# Antibody recognition of an Smr/MutS family protein

The target is a bacterial Smr/MutS family protein: MSKGHLQIDARIDLHGRRVADAHQAVHDFLKRAHGEGACVVLIVTGKGGARPGTGSAFSDGEIGILRRQAPLWLADPRLRHVVAAFGEASPTHGGAGALYVRLRRR

The starting antibody Fv, with heavy (HC) and light (LC) chains each numbered sequentially, is: VH: EVQLQESGPSLVKPSQTLSLTCSVTGDSVSLNVWSWIRKFPGNKLEYMGYILISGRTGYHPSLKSRISITRDTSKNQHYLQLSSVTTEDTATYYCANTDYNYWGEGTLVTVSA VL: DIVLTQSPATLSVTPGDSVSLSCRASQSIDDALHWYQQKSHESPRLLIKYASTRLSGIPSRFSGSGSGTDFTLSINSVETEDFGMYFCQQSYSSPYTFGGGTKLEIK

Nothing here was measured: all structures and effects on binding are model predictions.

## The CDR-L3 rim and the CDR-H2 loop

Round 1 makes LC S93A, at a CDR-L3 serine that only grazes target G35 and R106. Predicted binding is unchanged, and the starting design remains the running best. The model cannot place this variant reliably, so any inference that the hydroxyl is dispensable is tentative.

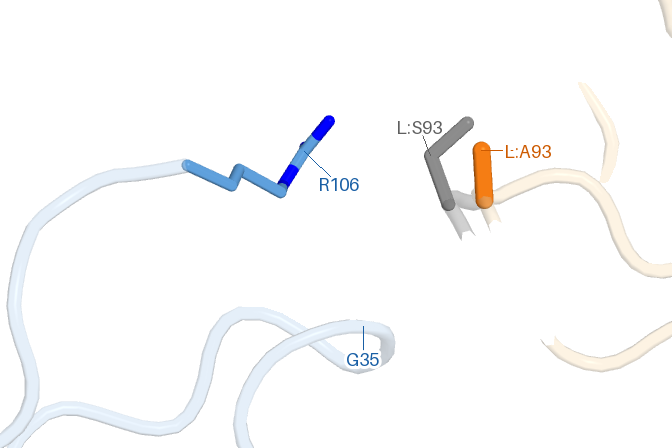
LC S93A near target G35 and R106, with the old side chain gray, the new one orange and target residues blue. In every panel, a dashed line is a polar contact in that particular model; the text counts only contacts that most of the models share.

Round 2 tries HC S54Y in CDR-H2. The serine makes a backbone-to-backbone hydrogen bond with target I8 and sits against D9, hydrogen-bonding to it too. Predicted affinity decreases. The new contacts are uncertain, but a bulky ring probably cannot reproduce serine's short-range bond to the aspartate.

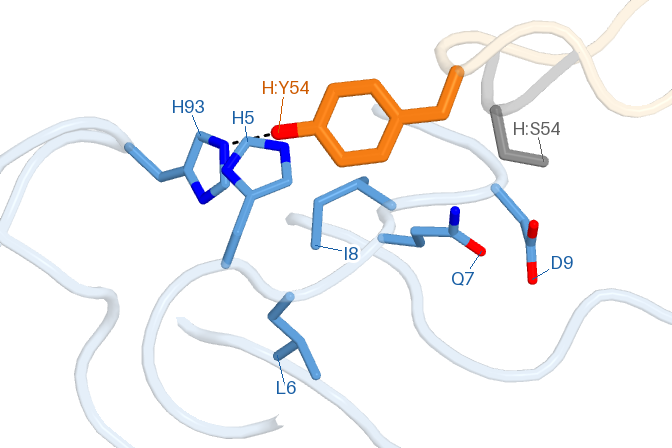
HC S54Y beside target Q7, I8 and D9.

Round 3 combines HC Y50F/I53A with LC Y96A. HC Y50 hydrogen-bonds to the target E36 backbone, and LC Y96 to the R32 and E36 backbones. HC I53 covers target D9, A10 and R11. The combination is predicted to be harmful, and no dependable pose emerges. Lost hydroxyls and lost nonpolar surface could both contribute.

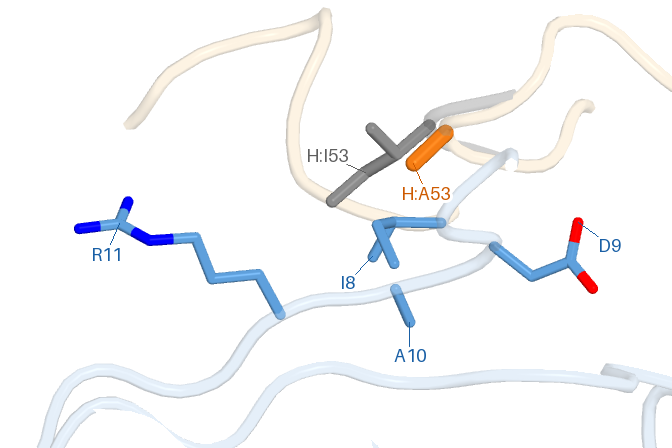
HC I53A against target residues I8 to R11.

Round 4 returns to the serine skirting target G35 and R106, with LC S93R. The predicted effect is neutral, and the mutation is not kept. Arginine hardly engages those residues either, although LC Y50 gains a hydrogen bond to the target R32 backbone. This rim position seems to tolerate very different side chains.

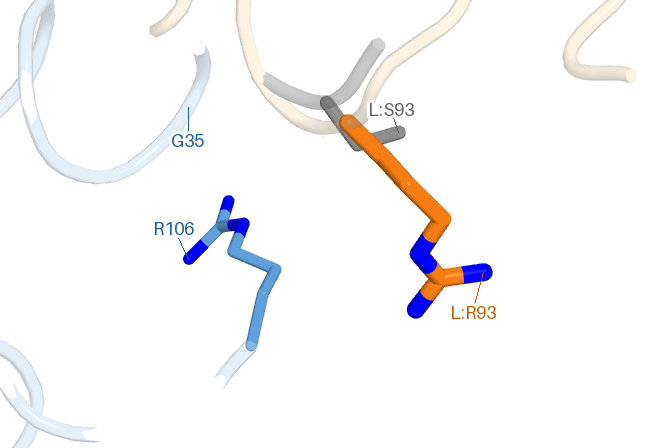
LC S93R near target G35 and R106.

## The surface around target D9

In round 5, HC R56H replaces a CDR-H2 arginine that forms a salt bridge with target D9 and hydrogen-bonds to the G37 backbone. The variant comes out behind in the prediction. Its pose is unresolved, but histidine, shorter and mostly uncharged, is unlikely to bridge those partners.

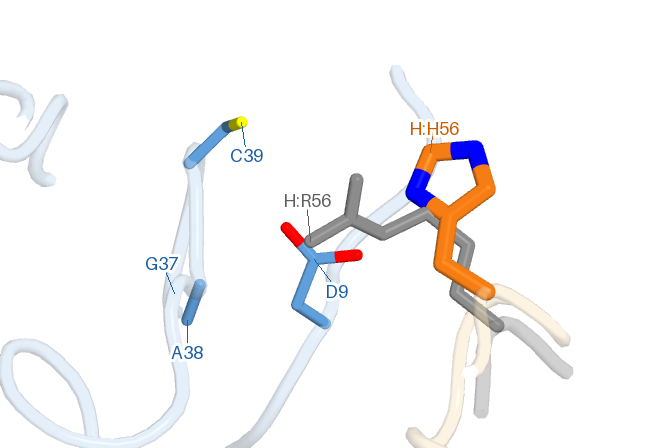
HC R56H with target D9, G37, A38 and C39.

Round 6 makes HC L52F, where leucine rests against target D9 and E36. Predicted binding is greatly improved, and this becomes the running best. Phenylalanine retains both contacts and extends to target G37 and A38, while LC S94 gains a hydrogen bond to the G35 backbone. The broad ring probably fits well over this loop, whose small residues leave the backbone accessible.

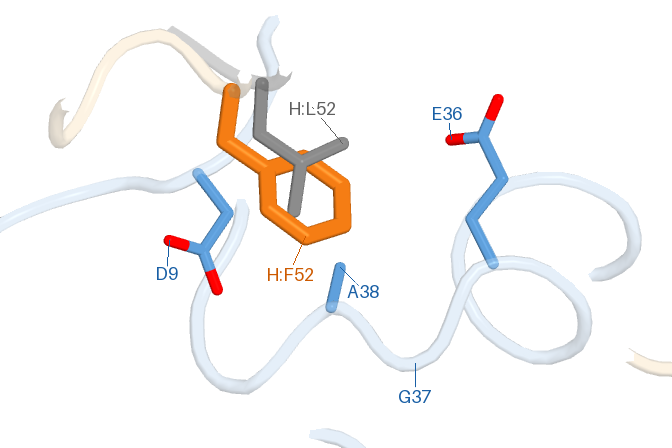
HC L52F with target D9, E36, G37 and A38.

Round 7 joins HC F52H/S54I to LC K49N. It alters the ring just installed, the serine bonded to target I8 and D9, and a framework lysine paired with target D28. Predicted affinity decreases sharply, with no trustworthy pose. A more polar ring, a lost hydroxyl and a lost charge are all plausible causes.

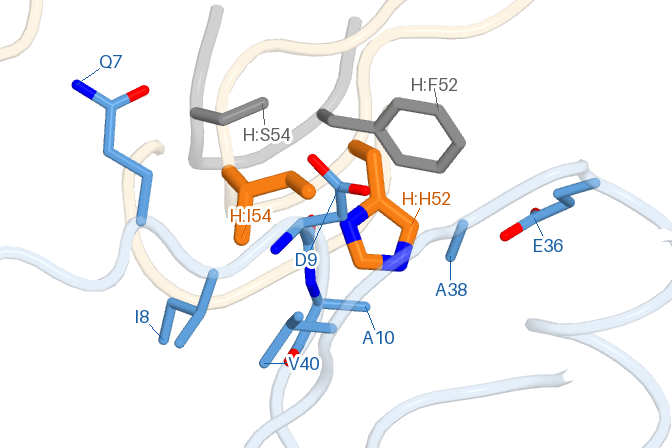
HC F52H/S54I overlaid on the earlier design's pose, near target I8, D9, E36 and A38.

## The helix bearing target K31 and R32

Round 8 tests HC V33P/D99T with LC D31E. HC V33 in CDR-H1 touches target A10. HC D99 in CDR-H3 forms a salt bridge with target R32 but lies near the like-charged E36, and LC D31 in CDR-L1 pairs with target K31. The predicted effect is strongly negative. No reliable structure shows why, though proline may distort its loop and the other mutations may disturb the charge pairs.

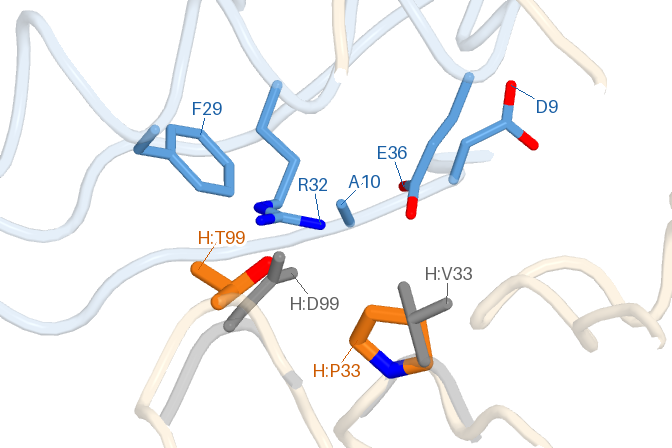
HC V33P/D99T near target A10, R32 and E36.

Round 9 pairs HC T98A, at a threonine hydrogen-bonded to target R32, with LC D30S, at an aspartate that brushes target H81. Together they are predicted to be harmless, but are not carried forward. Alanine only skims R32, serine has no steady partner, and LC S94 loses its bonds to target G35. HC D99 is no longer close to target E36, and less repulsion there may offset the losses.

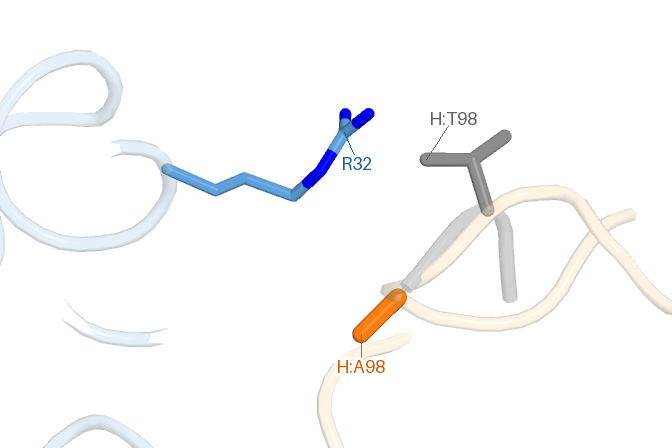
HC T98A beside target R32.

## The CDR-H2 contact with target I8 and D9

Round 10 introduces HC S54F/D99G and LC S93G. The old residues respectively bond to target I8 and D9, pair with R32, and lean on R106. Predicted binding is reduced. HC F54 contacts target Q7 and H93 in place of I8 and D9, and both glycines make only glancing contact. HC F52 also loses target G37 and HC I53 loses R11, suggesting that CDR-H2 shifts, though no mutation can be singled out.

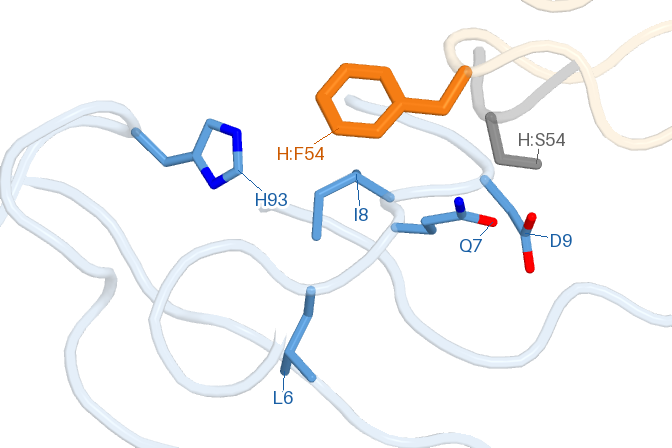
HC S54F among target Q7, I8, D9 and H93.

Round 11 makes HC S54I alone, again replacing the serine bonded to target I8 and D9. It is predicted to be very harmful, enough by itself to account for round 7. The pose is uncertain, but isoleucine, like the aromatic replacements, is bulkier than serine and probably disrupts its close polar fit with D9.

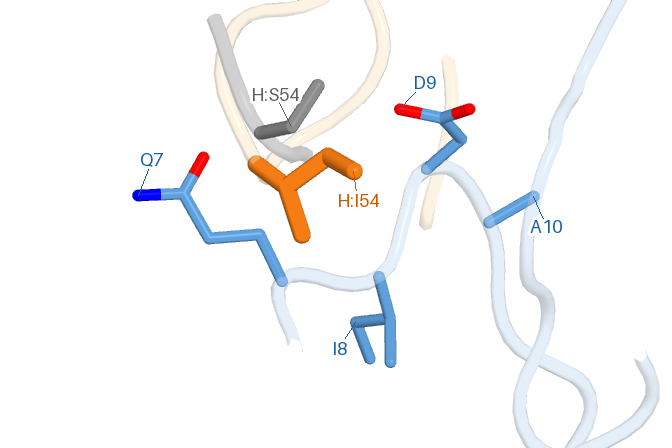
HC S54I overlaid on the earlier design's pose, beside target residues Q7 to A10.

Round 12 couples HC S54F, at the same serine, with LC Y50H. This CDR-L2 tyrosine lies against target D28 and K31 and hydrogen-bonds to the D28 and R32 backbones. The pair comes out far behind in the prediction and cannot be placed with confidence. Since every HC S54 replacement has accompanied a predicted loss, the histidine's share is unknown.

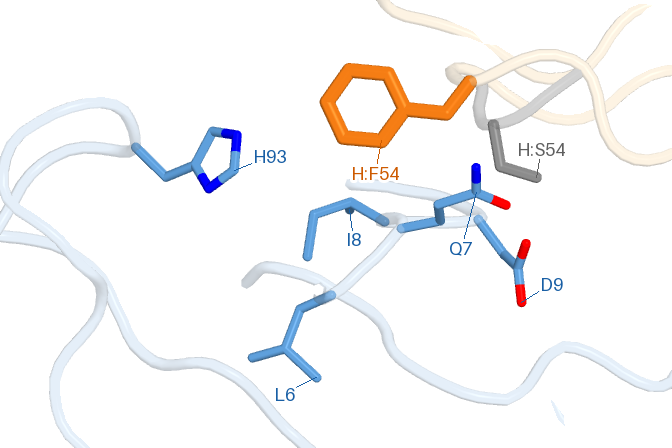
HC S54F near target Q7, I8, D9 and H93.

## Both chains along the helix and the neighboring strand

Round 13 makes LC A32D/Y96F. The CDR-L1 alanine has no steady target contact. The CDR-L3 tyrosine lies over target R32, G35 and E36, hydrogen-bonding to the R32 and E36 backbones. Predicted affinity increases greatly, giving a new running best.

LC D32 forms a salt bridge with target K31, and LC F96 still covers G35 and E36 without the hydrogen bonds. LC Y92 engages target R106 more closely, and HC D99 is no longer near E36. An added acid suits the lysine, and the ring may matter more than its hydroxyl, but neither mutation is tested alone.

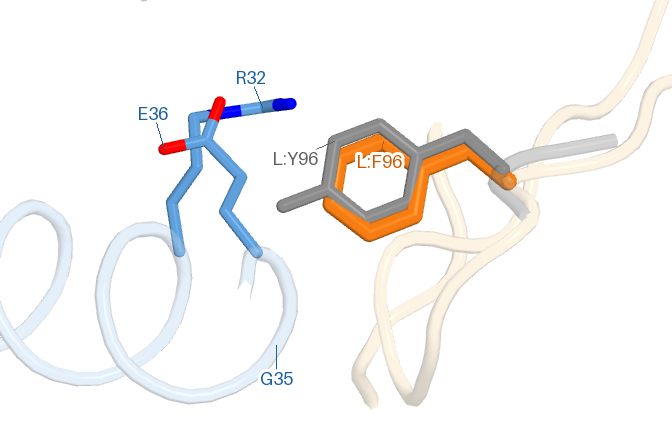
LC Y96F against target R32, G35 and E36.

Round 14 tries HC I53V, where isoleucine spans target I8 to R11 and shares a backbone hydrogen bond with D9. Predicted binding is essentially unchanged, so isoleucine stays. Valine keeps that bond and the contacts with D9 and A10, suggesting that the reach to I8 and R11 adds little.

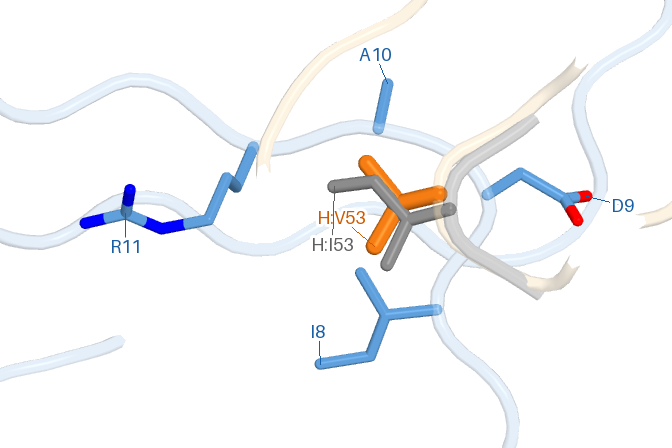
HC I53V along target residues I8 to R11.

Round 15 combines HC R56W with LC Y92Q. The arginine links target D9 to the G37 backbone, while the tyrosine rests on target R106 and hydrogen-bonds to it. The predicted effect is severely negative. No credible pose separates the mutations, but tryptophan, like histidine earlier, lacks the positive charge that suits D9.

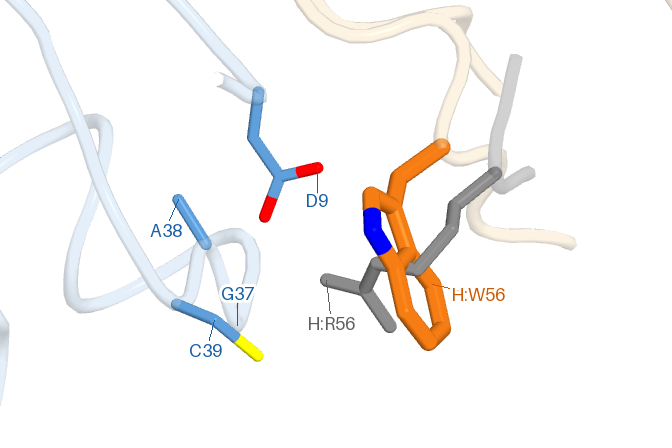
HC R56W overlaid on the earlier design's pose, with target D9, G37, A38 and C39.

Round 16 makes HC G58Y/D99S and LC S94A. HC G58 in CDR-H2 has no steady target contact, HC D99 by now only grazes target R32, and LC S94 bonds to the target G35 backbone through both backbone and side chain. The set is predicted to be helpful and becomes the running best.

HC S99 settles against target R32, which also gains a hydrogen bond from framework HC Y47 and contact with LC F96. LC A94 keeps the backbone bond, HC Y58 finds no steady partner, and LC K49 loses its salt bridge with target D28. A better fit around R32 may explain the gain, but the credit cannot be divided.

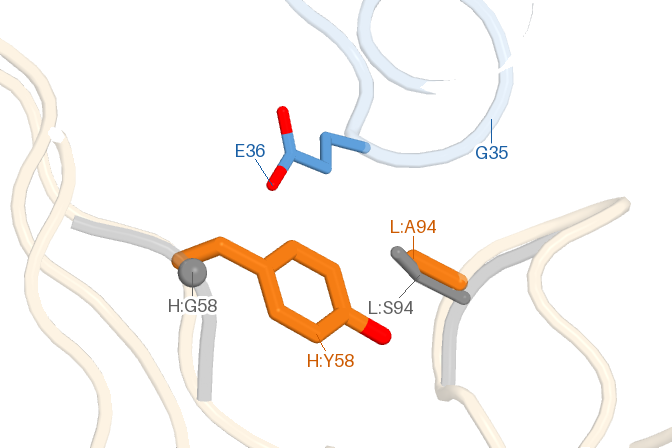
LC S94A and HC G58Y, with target G35 and E36.

## What the target wants from a binder

The best design overall carries HC L52F/G58Y/D99S and LC A32D/S94A/Y96F. It has a confidently modelled interface and comes out far ahead of the start in the prediction: VH: EVQLQESGPSLVKPSQTLSLTCSVTGDSVSLNVWSWIRKFPGNKLEYMGYIFISGRTYYHPSLKSRISITRDTSKNQHYLQLSSVTTEDTATYYCANTSYNYWGEGTLVTVSA VL: DIVLTQSPATLSVTPGDSVSLSCRASQSIDDDLHWYQQKSHESPRLLIKYASTRLSGIPSRFSGSGSGTDFTLSINSVETEDFGMYFCQQSYSAPFTFGGGTKLEIK

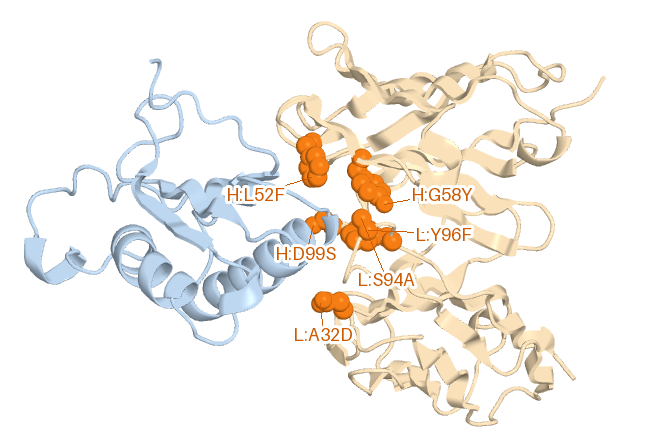
The final complex, with the target pale blue, the binder pale orange and side chains that differ from the start as orange spheres.

Around target D9, the predictions favor a small hydrogen-bonding serine at HC 54, a positively charged arginine at HC 56, and a branched aliphatic residue at HC 53. Phenylalanine at HC 52, covering target E36 to A38, gives the clearest predicted gain from a single mutation.

Along the helix, the favored design offers acids at LC 31 and 32 to target K31, an aromatic ring at LC 96 to G35 and E36, and neutral polar residues at HC 98 and 99 to R32. Tyrosines at HC 50, LC 50 and LC 92 meet target E36, D28 and R106 respectively. These preferences are less certain, because the positions changed only in combination.

The predictions argue most clearly against bulk at HC 54 and against losing the charge at HC 56, while LC 93 appears to leave room for variation.